User: The target is the anti-anti-sigma regulatory factor from Mycobacterium.

Target sequence: MAPALTLNTDRGADGTPRVVVAGEIDLSNTAELTRALIDARAGSRAPMTVDLSAVKYIDSAGINVLFDHAEEIDRLHVIVHPLLFRVLTISGLSKIAIVESADPPLDGHGPGS

Starting binder: MEITEKELEELFIKYRYLAKKGLATYRLRAYPVEDKDGKYTYLEIEVVENGKTPKYYYFKEVN

This is the structural model for those sequences.
Amino acid sequence: MAPALTLNTDRGADGTPRVVVAGEIDLSNTAELTRALIDARAGSRAPMTVDLSAVKYIDSAGINVLFDHAEEIDRLHVIVHPLLFRVLTISGLSKIAIVESADPPLDGHGPGS
Amino acid sequence: MEITEKELEELFIKYRYLAKKGLATYRLRAYPVEDKDGKYTYLEIEVVENGKTPKYYYFKEVN
């Protein structure tokens, strides 16, 4: 069975498109990610957000999708899982996009032991 | 093979370029590790150049 990937599109507080990604990103599902970004962008160069806060695994195909779209968007915001924040910053993504670390979720089932 | 942050940056510069040309693939997996010395993040980077065996690099984030 292919890695699970969940894609949802909504809008941020300023009305910009936001694509929320969960699961694992690799070559088997980067086409789905690409399609979601293209659809959310709707042919515009307007700013948008890609929320990867629930993603702990990404390969070169997934990273290339982000780099390719950053070239076509005036201001791409990428929210990343805390575990991946440093490595994605080091990868050079922060030179072409705004990369921010997600806060840990607080859903009322907080940290156990 | 464990690498420094600078070596990781150089690795990304090279392999992002090669991956765009279809000559290599890299995969990133990060996970938390807890031992008796504390908690830290462990990054595994798998690099596969076409026609070669995979190489594995590790970066340990201690802050």

Advisor: All structures and binding effects discussed here are computed predictions, not measurements.

User: The first round changes the binder by Glu9→Asp/Arg16→Glu/Lys20→Glu/Leu28→Ile. In its helix, Glu9 touches target Ile90, Arg16 touches Phe67, and Lys20 grazes Asn64 and Asp68. Leu28, in the first strand, pairs backbones with target Ile58 and contacts Ile58, Ile63 and Val87. What is the net effect?

Advisor: Essentially none is predicted, so the start remains the incumbent. Asp9 adds a salt bridge to target Arg86, Glu16 meets Ser91, and Glu20 has no lasting partner. Ile28 keeps the backbone bond, but its side chain reaches only Val87. Gains and losses may cancel.

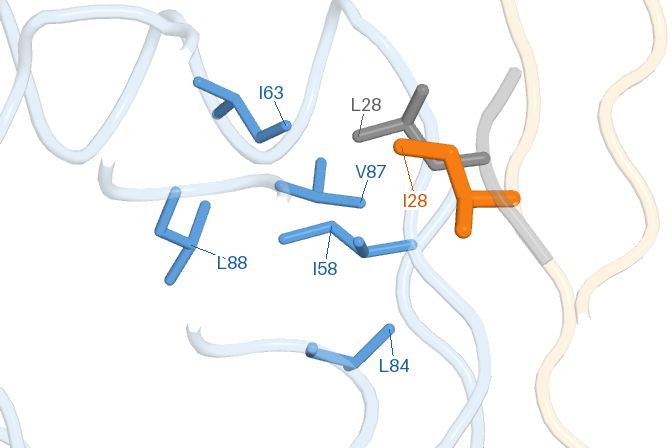
Leu28→Ile near target Ile58, Ile63 and Val87, with the old side chain gray, the new one orange and target residues blue. Throughout, dashed lines are the polar contacts of just the one model drawn; the discussion ignores those that don't recur across predictions.

User: Binder Arg27, in the first strand, lies against target Tyr57 and Asp59. If Arg27→His were the only difference, would binding stay the same?

Advisor: Yes, about the same in the prediction, and it is not kept. Histidine retains both neighbors and hydrogen-bonds to Tyr57, apparently an even trade.

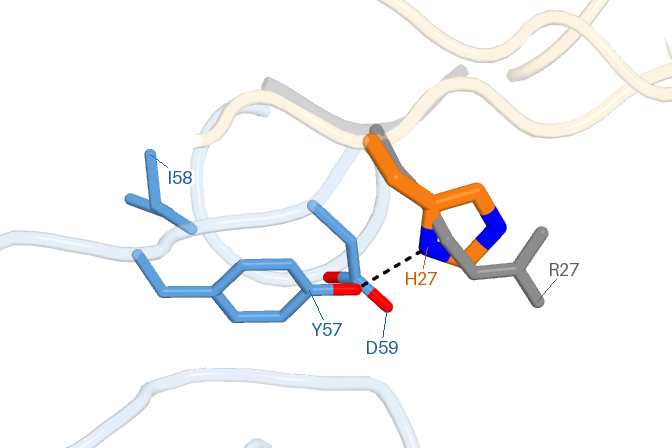
Arg27→His beside target Tyr57, Ile58 and Asp59.

User: The binder's helical Glu5 forms a salt bridge with target Arg86 and touches Ile90. Does Glu5→Trp weaken or strengthen binding?

Advisor: Neither; predicted binding holds steady, and Glu5 stays. Tryptophan covers target Arg86, Val87 and Ile90, perhaps offsetting the lost bridge and binder Pro32's lost contact with Leu83.

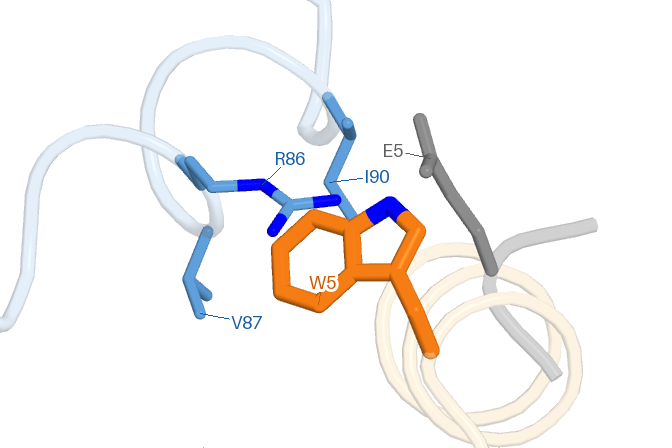
Glu5→Trp with target Arg86, Val87 and Ile90.

User: Phe12, in the same helix, rests against target Val87, Ile90 and Ser91. What is the net effect of Phe12→Leu?

Advisor: No real shift is predicted, so the incumbent stands. Leucine reaches only Ile90, suggesting that the ring's other contacts add little in this pose.

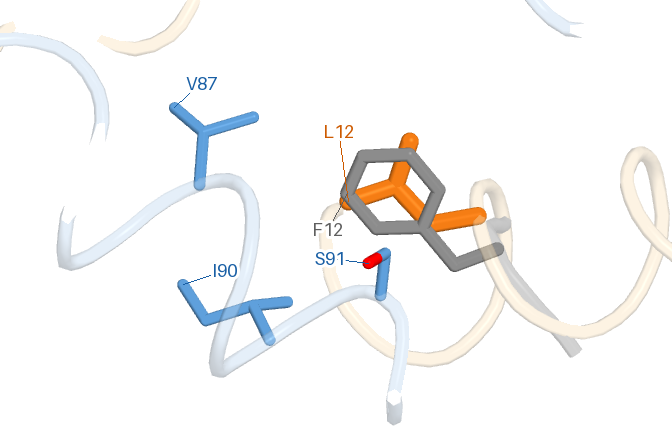
Phe12→Leu with target Val87, Ile90 and Ser91.

User: Binder Leu8 touches target Ile90, Arg27 meets Tyr57 and Asp59, Arg29 touches Tyr57 and bridges to Glu24, and second-strand Leu43 contacts Val87. Would binding stay the same with Leu8→Arg/Arg27→Asn/Arg29→Phe/Leu43→Ile?

Advisor: No, it is predicted to decrease, and the set is dropped. No reliable arrangement emerges. Putting charge beside Ile90 or removing the Glu24 bridge could hurt, but neither is isolated.

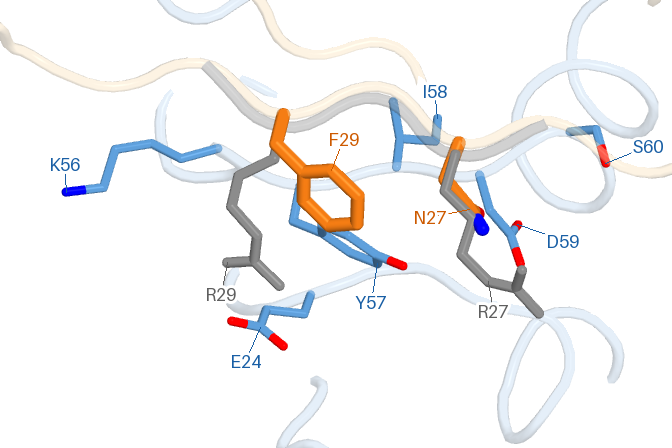
Arg27→Asn/Arg29→Phe, laid onto the earlier pose, near target Glu24, Tyr57 and Asp59.

User: Binder Tyr31, in the first strand, only brushes target Leu83. Does Tyr31→Phe weaken or strengthen binding?

Advisor: Neither, as predicted, and Tyr31 stays. The variant's placement is uncertain, so this says little about the missing hydroxyl.

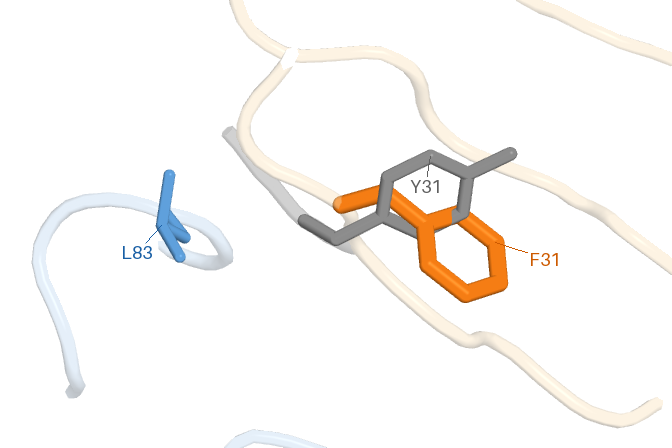
Tyr31→Phe near target Leu83.

User: Back to binder Phe12, against target Val87, Ile90 and Ser91. What is the net effect of Phe12→Tyr?

Advisor: A predicted gain, making this the incumbent. Tyr12 touches Ser91, and the binder shifts. Binder Leu28 takes over from Tyr26 in pairing with the backbone of target Ser60, while Arg27 leaves Tyr57 and forms a salt bridge with Asp59. The strand seems to slide by two residues. That may explain the gain, though the contacts don't show why a hydroxyl prompts it.

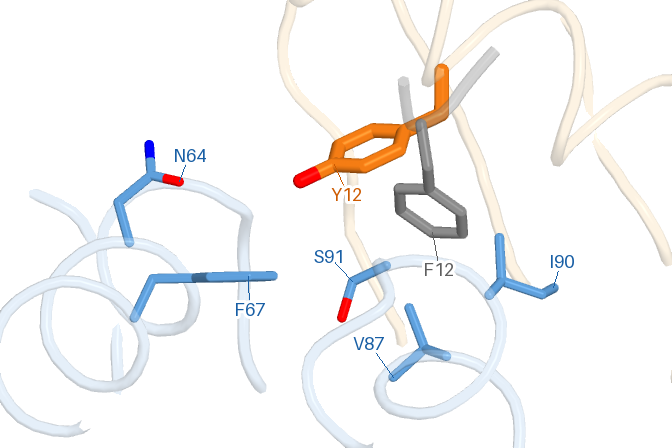
Phe12→Tyr among target Phe67, Val87, Ile90 and Ser91.

User: Binder Pro32, in the first strand, now touches target Lys56. If Pro32→Val were the only difference, would binding stay the same?

Advisor: No, it is predicted to increase, and Val32 joins the incumbent. It pairs backbones with target Lys56 and nestles against His81, Leu83 and Leu84. Binder Arg16 also gains a hydrogen bond to the backbone of Ser91. Valine has the backbone NH that proline lacks and favors strands, so it probably extends the pairing while covering a nonpolar patch.

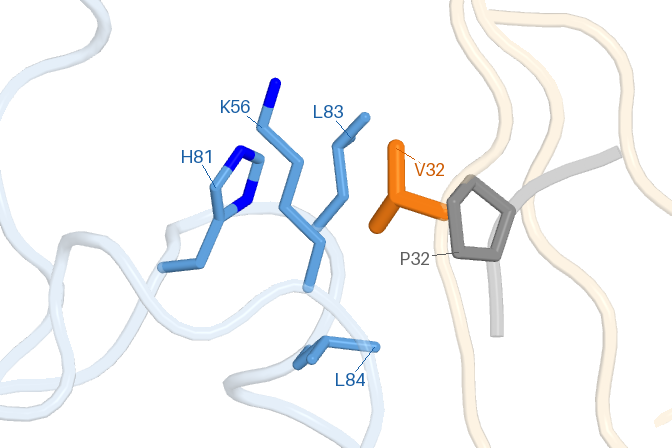
Pro32→Val with target Lys56, His81, Leu83 and Leu84.

User: Binder Arg16 holds target Ser91, while Leu28, Ala30 and Val32 pair with the backbones of Ser60, Ile58 and Lys56. Ala30 also touches Val87. Does Arg16→Met/Leu28→Pro/Ala30→Leu/Val32→Ile weaken or strengthen binding?

Advisor: It greatly weakens predicted binding and is rejected. The complex has no dependable pose. Proline could break the strand pairing, and leucine could crowd position 30, but this round cannot apportion blame.

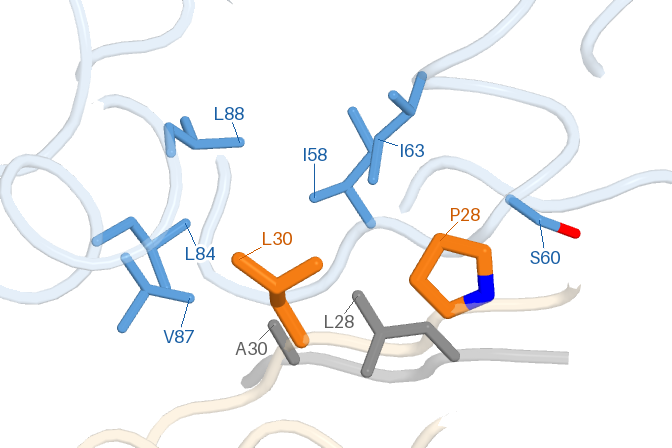
Ala30→Leu/Leu28→Pro near target Ile58, Ser60, Ile63 and Val87.

User: Binder Tyr31 now leans on target Tyr57. What is the net effect of Tyr31→Arg?

Advisor: Practically none is predicted, so the incumbent stays. Arginine keeps the Tyr57 contact and adds a salt bridge to target Glu24, which may merely compensate for losing the ring.

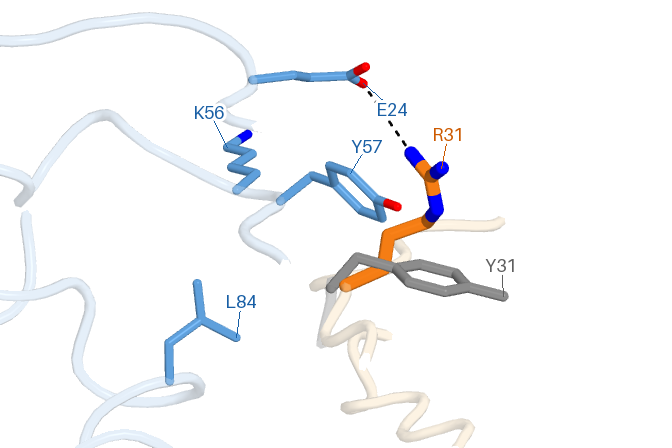
Tyr31→Arg beside target Glu24 and Tyr57.

User: With that tyrosine still against target Tyr57, would binding stay the same if Tyr31→Phe were the only difference?

Advisor: No, this time it is predicted to decrease, and the change is discarded. Phenylalanine still meets Tyr57, so the contacts don't explain the loss. Since tyrosine and arginine both do better, a polar tip may suit this spot.

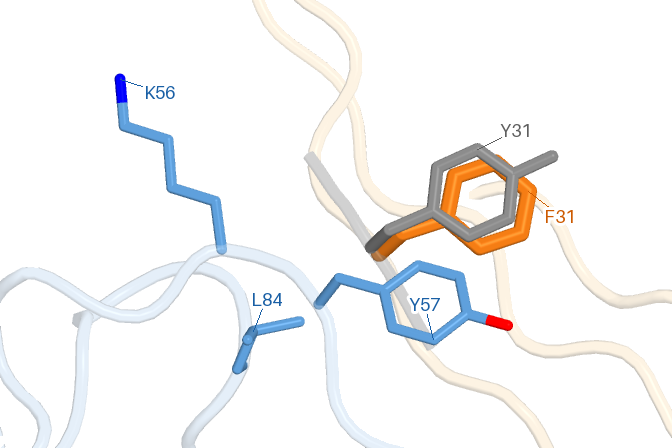
Tyr31→Phe beside target Lys56 and Tyr57.

User: Binder Glu9 touches target Ile90 and Tyr31 touches Tyr57. Second-strand Thr41 grazes Leu83, which the binder's terminal Asn63 also contacts. Does Glu9→Lys/Tyr31→Ile/Thr41→Ile/Asn63→Asp weaken or strengthen binding?

Advisor: It sharply weakens predicted binding, so none is kept. Lys9 still meets Ile90 and Ile41 reaches Leu83, but binder Ile31 and Asp63 lose their partners. The pose moves, and Arg16 lets go of target Ser91. These losses probably outweigh the added packing, though no single change is isolated.

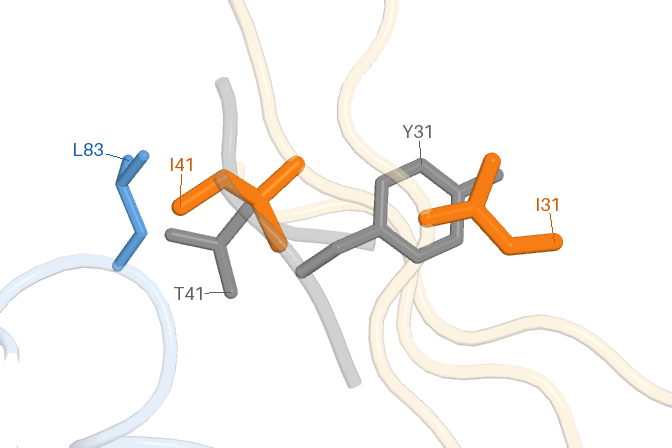
Tyr31→Ile/Thr41→Ile near target Leu83, with the old binder laid onto the new pose.

User: Binder Arg27 has its salt bridge with target Asp59. What is the net effect of Arg27→Glu?

Advisor: A large predicted loss, so Arg27 stays. Glutamate puts a negative charge beside Asp59, likely turning attraction into repulsion. Histidine, tolerated in the earlier pose, brings no such conflict.

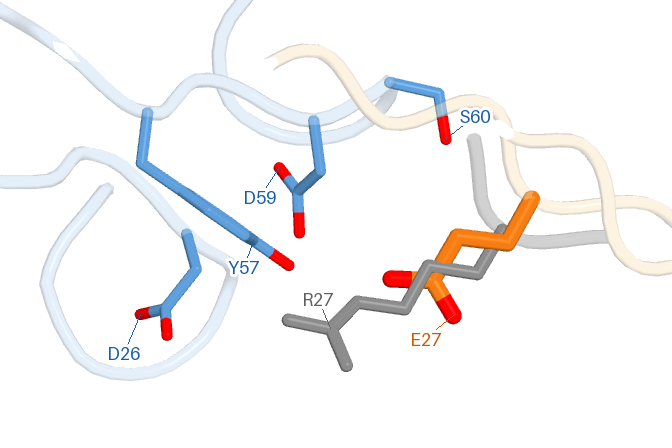
Arg27→Glu near target Asp26, Tyr57 and Asp59.

User: Binder Glu9 touches target Ile90, Tyr31 touches Tyr57, and Thr41 skims Leu83. Third-strand Glu61 now has no consistent partner. Would binding stay the same with Glu9→Lys/Tyr31→Arg/Thr41→Leu/Glu61→Ala?

Advisor: No, it is predicted to increase, and all four enter the incumbent. Lys9 and Arg31 keep the old contacts. Leu41 spreads across target Leu83, Arg86 and Val87, while Ala61 just brushes Leu83 and Arg86. Better nonpolar cover of this target helix is a plausible reason, but only Tyr31→Arg has been tried alone, and it was neutral.

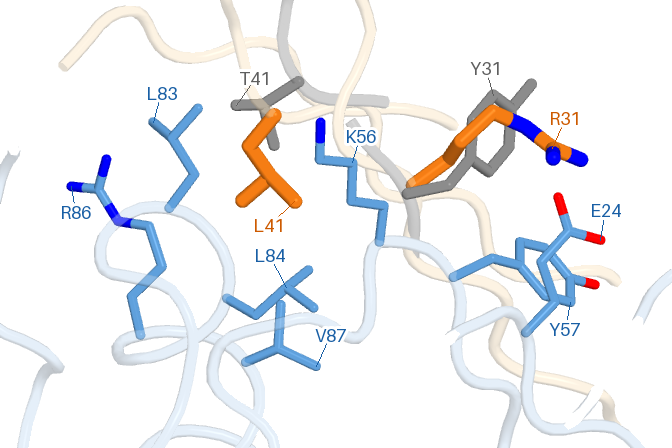
Tyr31→Arg/Thr41→Leu with target Tyr57, Leu83, Arg86 and Val87.

User: Binder Tyr26 grazes target Ser60, Ala30 pairs with Ile58, both Ala30 and Leu43 touch Val87, and Ala61 skirts Leu83 and Arg86. Does Tyr26→Arg/Ala30→Ile/Leu43→Asp/Ala61→Trp weaken or strengthen binding?

Advisor: It severely weakens predicted binding, and the incumbent stands. No trustworthy pose is found. Burying aspartate beside Val87 or enlarging either alanine could be responsible.

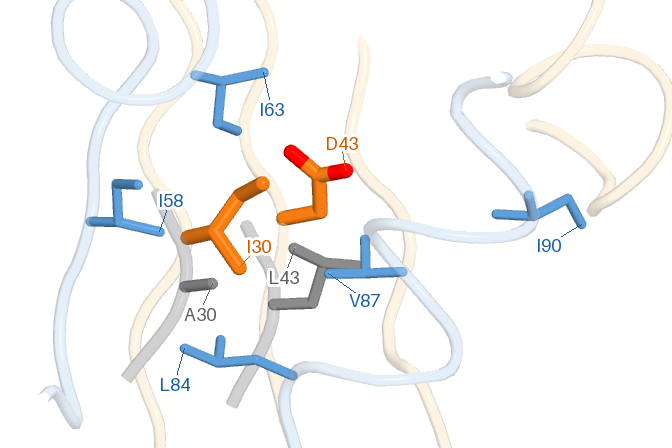
Ala30→Ile/Leu43→Asp near target Ile58, Val87 and Ile90.

User: Binder Ala30 pairs backbones with target Ile58 and touches Val87. What is the net effect of Ala30→Leu alone?

Advisor: A large predicted loss, so alanine stays. Leucine keeps the backbone bond and contacts target Ile58, Leu84, Val87 and Leu88. However, binder Arg16 loses its Ser91 bond and sits near the like-charged target Lys95, while Glu5 trades Ile90 for Arg86 and Leu41 leaves Arg86. The extra bulk probably pushes the surrounding interface out of place.

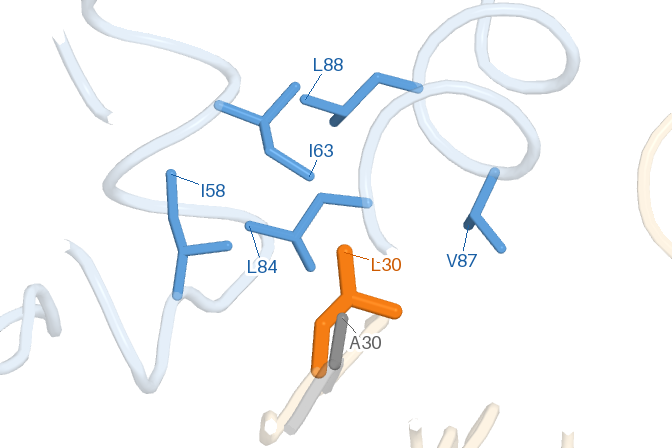
Ala30→Leu among target Ile58, Leu84, Val87 and Leu88.

User: Which design is best overall?

Advisor: The one carrying Glu9→Lys/Phe12→Tyr/Tyr31→Arg/Pro32→Val/Thr41→Leu/Glu61→Ala. It is predicted to bind far better than the start, with a confidently modelled interface.

Final binder: MEITEKELKELYIKYRYLAKKGLATYRLRARVVEDKDGKYLYLEIEVVENGKTPKYYYFKAVN

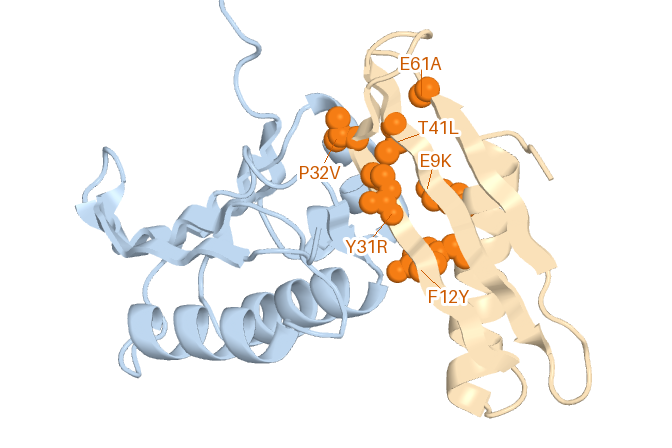
The whole final complex, with the target pale blue, the binder pale orange and side chains that differ from the start as orange spheres.

User: What does this target want from a binder?

Advisor: The predictions favor a strand whose positions 28, 30 and 32 pair with the backbones of target Ser60, Ile58 and Lys56. That strand does best with small alanine at 30, valine at 32, a positive charge at 27 facing target Asp59, and tyrosine or arginine at 31 against Tyr57.

Alongside it, binder Leu41 and Leu43 give nonpolar cover around target Leu83 and Val87, although their individual contributions are untested. The binder's helix supplies Tyr12 against target Ile90 and Ser91, Arg16 bonded to Ser91, and Glu5 bridged to Arg86.

The predictions disfavor a negative charge at 27, bulk at 30, phenylalanine at 31 in this pose, and proline in the pairing strand. Charge at 43 is suspect too, though it was only tried with other changes.